# Point mutations in a minibinder against a Bacillaceae site-specific integrase

Target, a site-specific integrase from Bacillaceae (possibly a single domain of it): MLFRQAIDEFLLYLQIEKNYSLNTVDGYAYDLRCFENFLIQHGYSVQLHDITKTHVRRFIQHQITKENVKNTVSKKI

Starting design, a 69-residue minibinder: PSEEEIKKSIRRKAIRLHLLIQGEALKERYVKEKGGDEKKADKLLEKALKVEDMEEAEEVAKEQREELQ

Computed backbone of the complex, before any changes:
Amino acid sequence: MLFRQAIDEFLLYLQIEKNYSLNTVDGYAYDLRCFENFLIQHGYSVQLHDITKTHVRRFIQHQITKENVKNTVSKKI
Amino acid sequence: PSEEEIKKSIRRKAIRLHLLIQGEALKERYVKEKGGDEKKADKLLEKALKVEDMEEAEEVAKEQREELQ
């Protein structure tokens, strides 16, 4: 099963079965889809069963590195 | 496995990934902020890996949010 399919199933579950607010569902969607984009950009598997805690840690480290560069370099342009 | 069990397993994995994203972000914040409670961040990551449903997930998410205050 693709990670995209799992994201869509989960978001639908939150909205329909758990009756979460649109704002809450959007928060889950943003995090998971940003993570999916990271997996694609870096050539990692997008099969749900291949995705691990290690991939999440790499994603967060990438996000923090990108934010640090933005704060230090690109803000001066 | 039944279709219902498959859907439940999919939801559980997605829930755990979301909590791991939040937990790893909190961990990195505490590493940067010096004096952050890294042990508590580690504990929340351990809880995220064991969450079985949304009720447990909301409790972990609530604790993560409290650490941000």
């Amino acid at each position: 099963m693709l990670f995209r399919q799992a994201i869509d199933e989960f978001l639908l579950y939150l909205q329909i079965e758990k009756n979460y607010s649109l704002n809450t569902v959007d928060g889950y969607a943003y995090d998971l889809r940003c993570f999916e984009n990271f997996l694609i950009q870096h050539g990692y598997s997008v099969q749900l069963h291949d995705i691990t805690k290690t991939h999440v840690r790499r994603f967060i480290q990438h996000q923090i590195t990108k934010e640090n560069v933005k704060n230090t370099v690109s803000k001066k342009i | 496995p039944s279709e219902e069990e498959i859907k439940k397993s999919i939801r559980r994995k997605a829930i755990r990934l979301h909590l791991l994203i939040q937990g790893e972000a909190l961990k990195e914040r505490y590493v940067k902020e010096k004096g952050g409670d890294e042990k508590k961040a580690d504990k929340l990551l351990e809880k995220a890996l064991k969450v079985e449903d949304m009720e447990e997930a909301e409790e972990v998410a609530k604790e993560q949010r409290e650490e941000l205050q």

The site was largely helical. It included hydrophobic target residues such as F10, F35, L48, V56, F59, I60 and I64, along with polar groups from K18, Y20 and D31. The starting binder laid helix 1 along this surface, while helix 3 met the region around target K18 and Y20.

Every structure and every effect on binding described here was computed, and none was measured. Each candidate was made from, and compared with, the best design so far, called the baseline.

## 1. R11Y

With R11Y, in helix 1, predicted binding was far weaker. The arginine had rested against target Y13, and the tyrosine reached target E9 and F10 as well, while binder H18 came against target D31. These added contacts did not explain the loss, though a rigid ring may be harder to accommodate here than a flexible chain. The starting design remained the baseline.

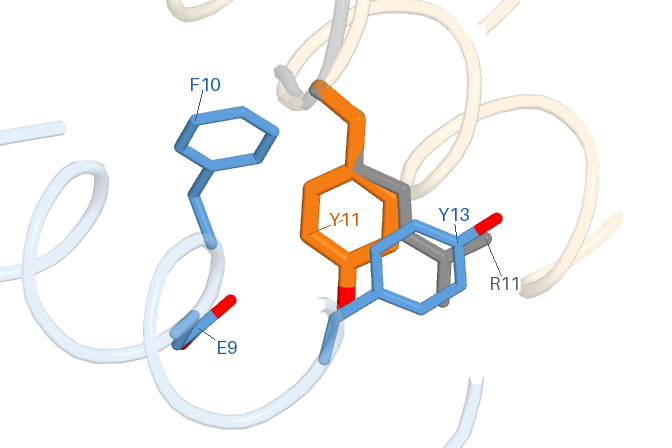
R11Y beside target E9, F10 and Y13, with the old side chain in gray, the new one in orange and target residues in blue. In every panel, a dashed line is a polar contact in that particular model; the discussion ignores those that don't recur across predictions.

## 2. H18F

Predicted affinity fell sharply with H18F, in helix 1, and the mutation was dropped. Phenylalanine kept the histidine's contact with target Y28 and added target L32. However, the binder shifted, parting its I21 from target D31 and its M54 from target Y13. With that aspartate nearby, a ring able to form hydrogen bonds probably suits the position better than a larger, nonpolar one.

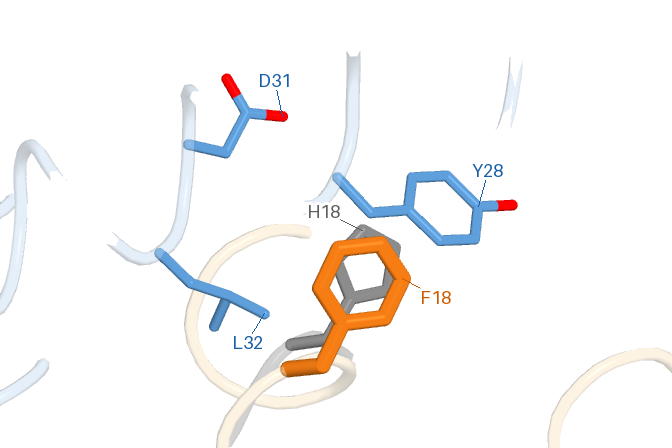
H18F with target Y28, D31 and L32.

## 3. R11G

R11G, in helix 1, left predicted binding about the same and was not kept. Glycine gave up target Y13 and only grazed target F10. Binder H18 gained a hydrogen bond to target D31, whereas binder M54 lost target Y13 and binder E58 lost its bond to target Y20. Since the arginine seemed dispensable, the earlier penalty more likely came from adding tyrosine than from removing the charge.

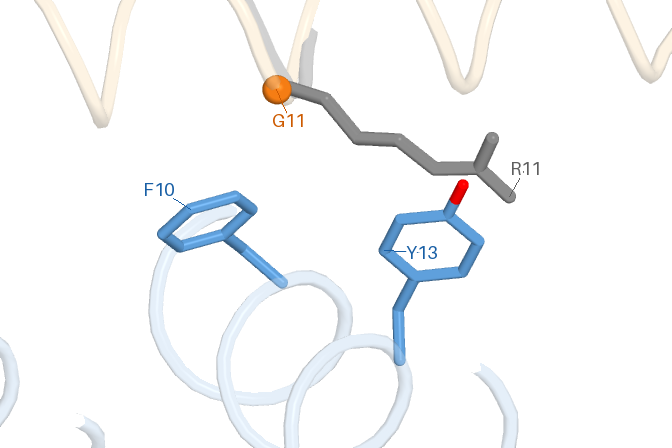
R11G with target F10 and Y13.

## 4. E55A

The candidate carrying E55A, in helix 3, was predicted to bind about as well as the baseline, which stood. The glutamate had formed a salt bridge with target K18, and alanine made no lasting contact. Binder M54 also left target Y13. The bridge apparently contributed little, as often happens when water competes for charged groups.

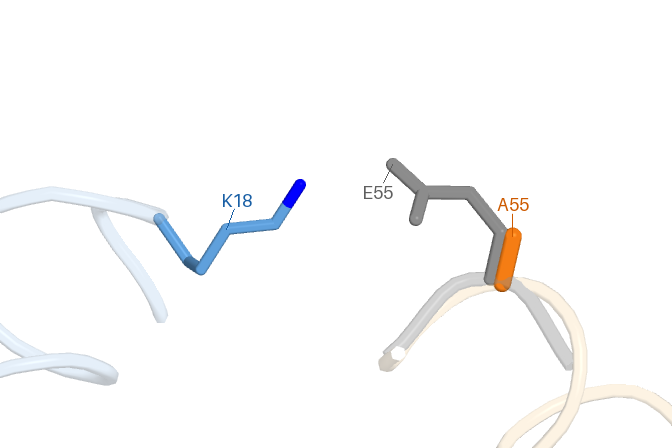
E55A with target K18.

## 5. E24Q

E24Q, in helix 1, made predicted binding much weaker and was discarded. Glutamate had lain against target V56, R57 and I60, of which glutamine retained only I60. Binder K13 lost its hydrogen bond to the backbone of target I51, although binder H18 gained one to target D31. Losing the attraction to target R57 may have loosened the seating of the helix in this design.

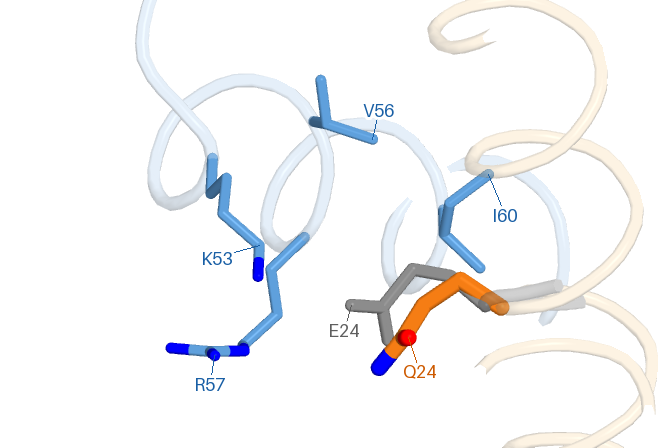
E24Q with target K53, V56, R57 and I60.

## 6. E58V

A large fall in predicted affinity followed E58V, in helix 3, so the baseline held. The glutamate's hydrogen bond to target Y20 gave way to a glancing touch, and binder I21 lost contact with target D31. Valine's short side chain cannot hydrogen-bond, and its branching is a poor match for a helix. Either property could have mattered.

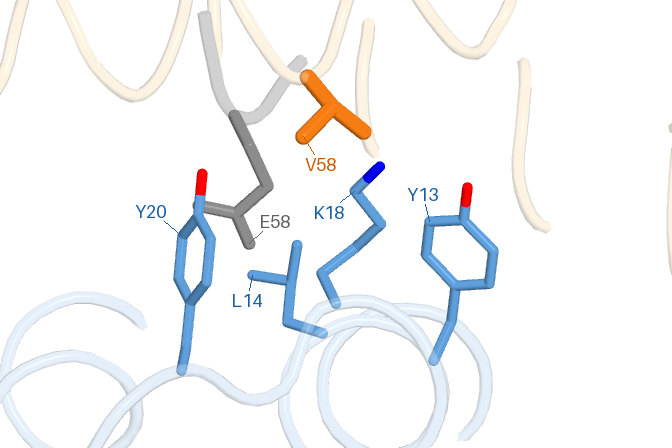
E58V with target Y13, L14, K18 and Y20, the old binder superimposed on the new pose.

## 7. E28Y

With E28Y, late in helix 1, predicted binding was stronger. Glutamate had sat against target I60 and I64, and tyrosine leaned on I64 alone. Further along the helix, binder H18 settled against target D31 and L32 and hydrogen-bonded to D31, while binder I21 lost that aspartate. Removing a charge from a hydrophobic patch plausibly helped, as may the new seating of H18. This candidate became the baseline.

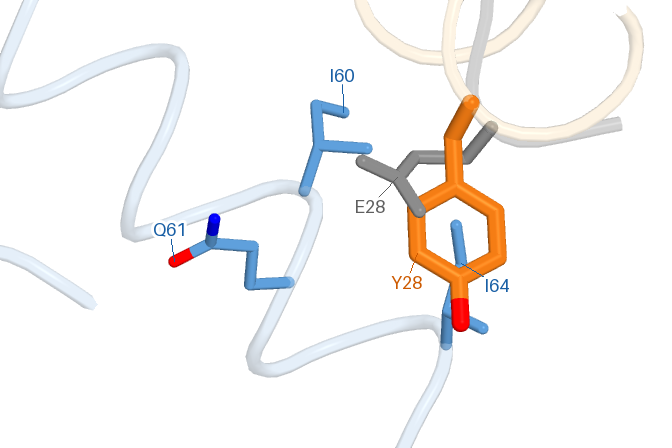
E28Y with target I60, Q61 and I64.

## 8. D42N

D42N, in helix 2, made no appreciable difference to predicted affinity and was not adopted. Neither aspartate nor asparagine had a persistent contact with the target, consistent with a mild change away from the interface. Binder M54 picked up a contact with target K18, to no evident benefit.

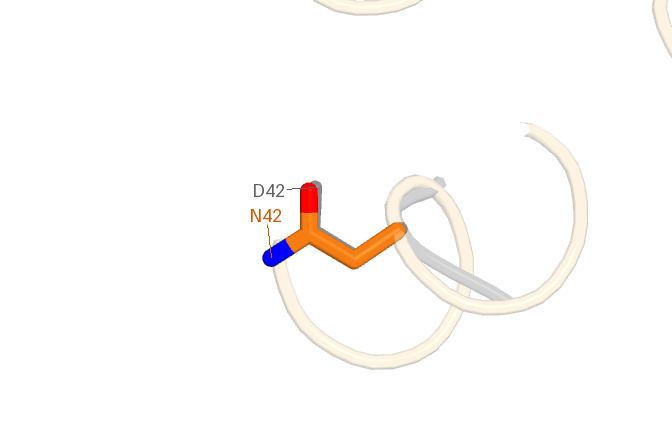
D42N, with no target residue close enough to be drawn.

## 9. K13E

The K13E candidate, altered in helix 1, was predicted to bind worse and was set aside. Glutamate preserved the lysine's contact with target L48 and added a hydrogen bond to target H49, but binder I21 lost target F59. The new bond may have been poor compensation for looser hydrophobic packing in the middle of the interface.

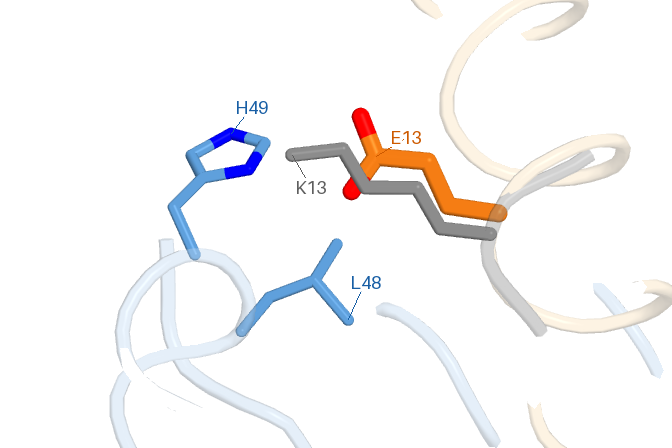
K13E with target L48 and H49.

## 10. E58K

Predicted binding held level with E58K, in helix 3, and the baseline kept its glutamate. Lysine hydrogen-bonded to target Y20, as glutamate had. Taken with the valine result, this suggested that the position needs a long polar side chain that can reach the tyrosine, whatever the sign of its charge.

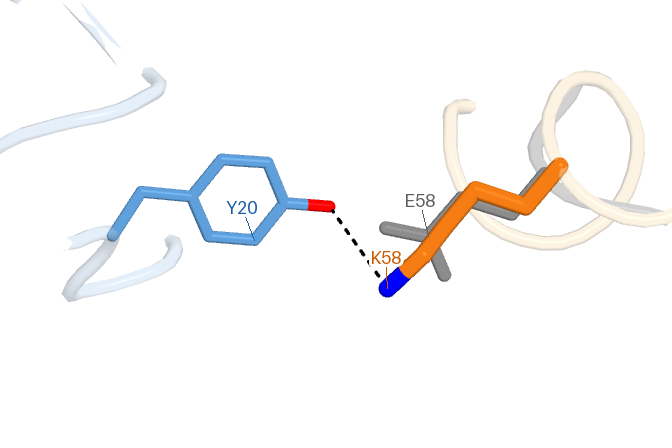
E58K with target Y20.

## 11. E55R

E55R, in helix 3, lowered predicted affinity and was not carried forward. The salt bridge to target K18 disappeared, and arginine found no stable partner on the target. Alanine had lost the same bridge without penalty, so that loss alone did not explain the result. Something about arginine itself may have been unfavorable.

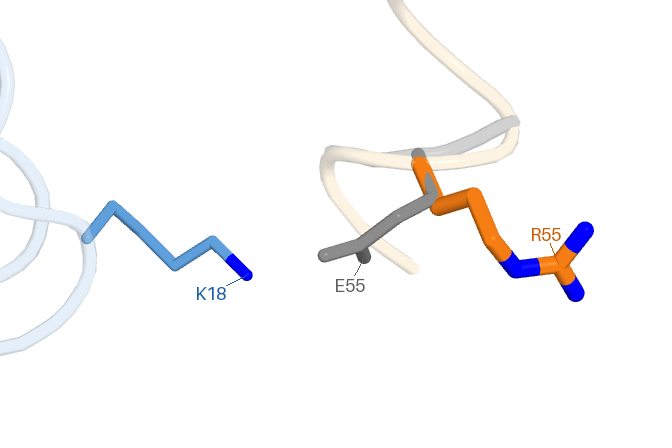
E55R with target K18.

## 12. Y28L

Replacing the binder's new helix 1 tyrosine, in Y28L, left predicted affinity essentially unchanged. Leucine touched both target I60 and I64, where tyrosine had touched only I64. The tie suggested that the earlier gain reflected an uncharged, largely hydrophobic side chain and did not require a ring. Tyrosine stayed in the baseline.

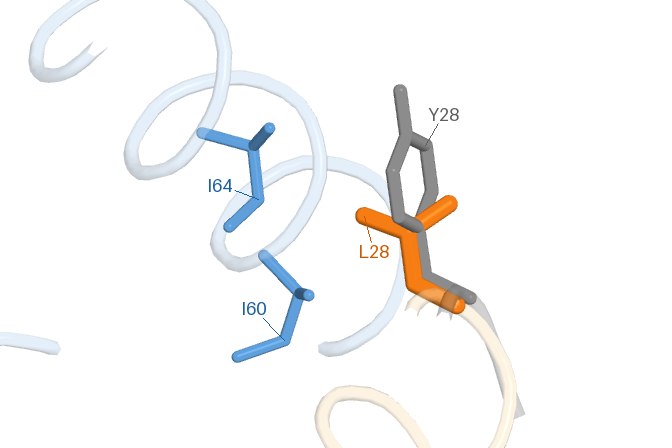
Binder mutation Y28L with target I60 and I64.

## 13. A25V

With A25V, in helix 1, the design was predicted to bind neither better nor worse. Valine met target I60 just as alanine had, and binder I10 gained a contact with target L48. There seemed to be room for the larger side chain, but it found no new partner. Alanine was retained.

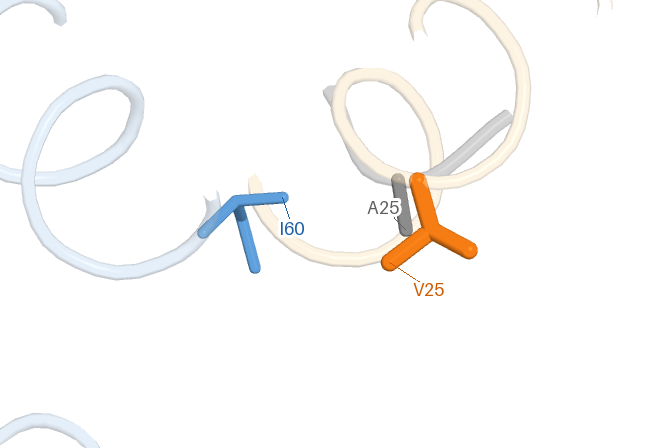
A25V with target I60.

## 14. E24Q

E24Q, in helix 1, was tried again on the baseline containing E28Y, and predicted binding scarcely moved. This time glutamine maintained the glutamate's contacts with target V56, R57 and I60, and binder I10 gained target L48. The charge therefore appeared not to be essential. E28Y may have steadied the helix enough to tolerate a previously costly mutation. The baseline was unchanged.

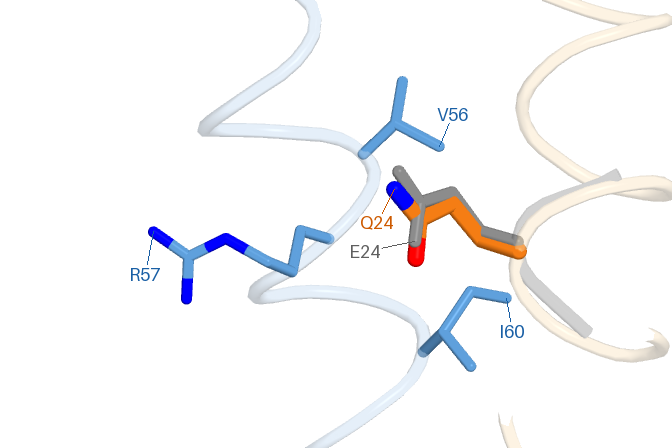
E24Q with target V56, R57 and I60.

## 15. L20F

L20F, in helix 1, gave much the same predicted affinity and was not taken up. Both leucine and phenylalanine lay against target K53 and V56. Nearby, binder L17 traded target I51 for F35, and binder E24 lost target I60. The interface seemed to absorb the ring through small rearrangements, with no net gain.

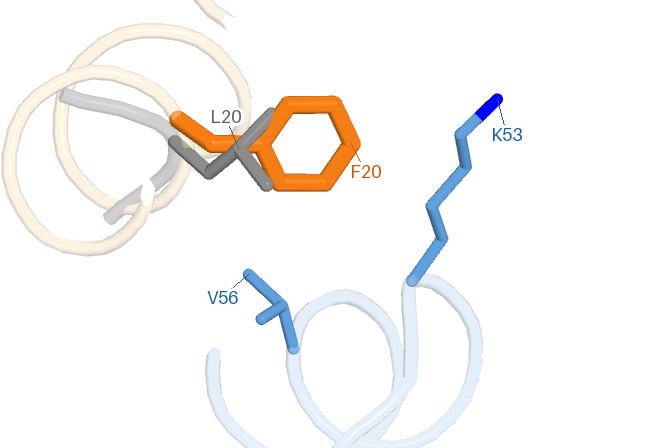
L20F with target K53 and V56.

## 16. I15A

Predicted affinity rose with I15A, in helix 1. Alanine still touched target F10, as isoleucine had. Binder I21 regained its contact with target D31, while binder R11 lost a salt bridge to target E17. The smaller side chain may have let the helix sit more comfortably over F10, and alanine also favors helix formation, though the contacts did not settle the cause. I15A joined E28Y in the baseline.

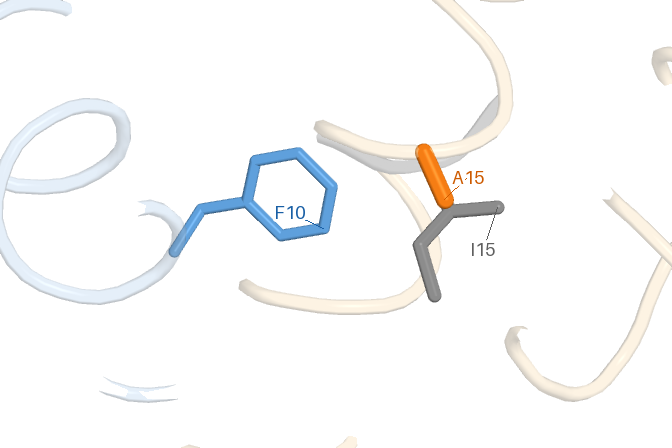
I15A with target F10.

## 17. E55K

E55K, in helix 3, produced no clear change in predicted binding and was not kept. Lysine lost the salt bridge to target K18 and formed no regular contact of its own, and binder M54 lost target Y28. Because both lysine and alanine were tolerated, simple charge repulsion was an unlikely reason for the arginine result, which remained unexplained.

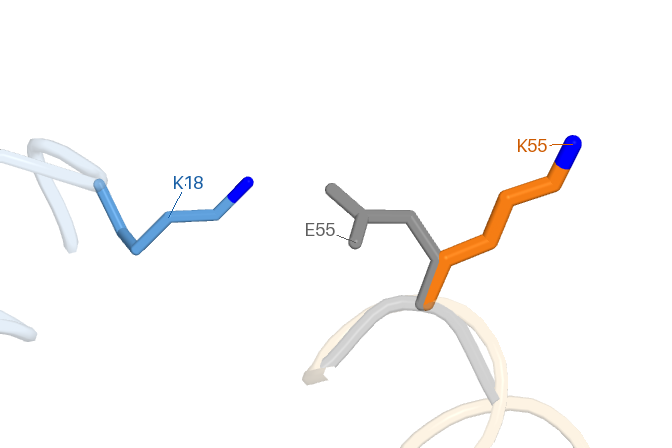
E55K with target K18.

## 18. K13G

Predicted binding weakened with K13G, in helix 1, and the lysine was retained. It had rested on target L48 and hydrogen-bonded to the backbone of target I51, and glycine did neither. Binder L17 moved from target I51 to L32 and F35, binder I21 lost target D31 and V56, and binder R11 recovered its bridge to target E17. As with K13E, the packing of I21 suffered, suggesting that the lysine helps to position the helix.

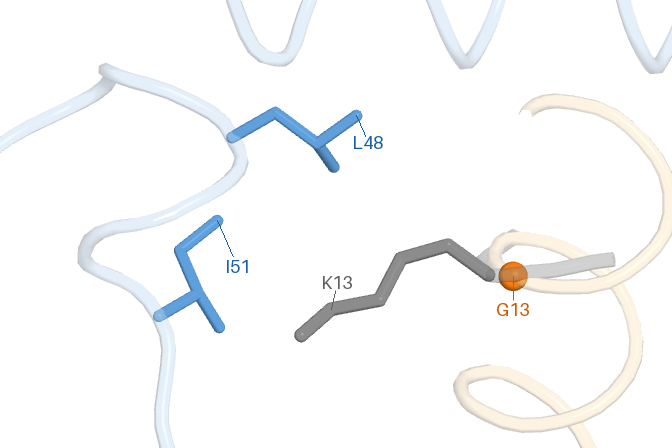
K13G with target L48 and I51.

## The resulting design

The best design carried E28Y and I15A: PSEEEIKKSIRRKAARLHLLIQGEALKYRYVKEKGGDEKKADKLLEKALKVEDMEEAEEVAKEQREELQ

It was predicted to bind far better than the starting design, and its interface was modelled with confidence.

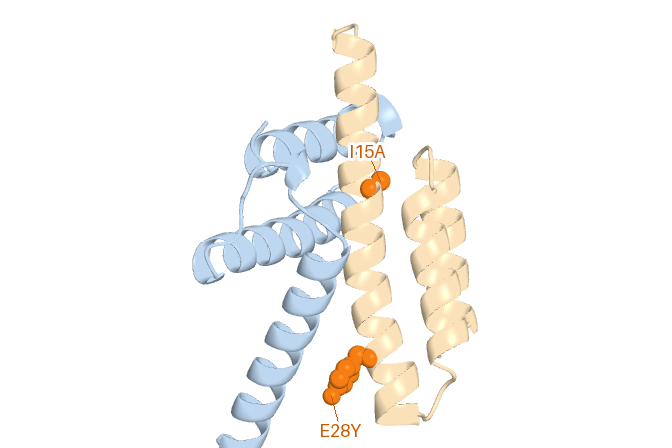
The whole final complex, with the target in pale blue, the binder in pale orange and the side chains that differ from the start as orange spheres.

## What this target wants from a binder

The predictions favored a long helix with a mostly hydrophobic face. Binder I10 lay against target M1, A6, E9 and L48, binder A14 against target F10, and binder L17 against target F3 and I51. Binder I21 sat among target D31, F35, V56 and F59. From helix 3, M54 reached target F10, L14, K18, Y20 and Y28. These binder positions were never mutated, so their importance was inferred from contacts alone.

Around that core, the predictions favored a small residue at binder position 15, over target F10, and an uncharged, hydrophobic one such as tyrosine or leucine at position 28, by target I64. They also favored polar side chains in particular places: lysine at 13 near target L48 and I51, histidine at 18 beside target D31, and a long hydrogen-bonding residue of either charge at 58 for target Y20. Glutamate was the safer choice at binder position 24, since glutamine was tolerated only once E28Y was present.

Extra bulk at binder positions 20 and 25 brought no predicted gain, and the salt bridge from position 55 appeared optional. The predictions argued against tyrosine at 11, glutamate or glycine at 13, phenylalanine at 18, arginine at 55 and valine at 58.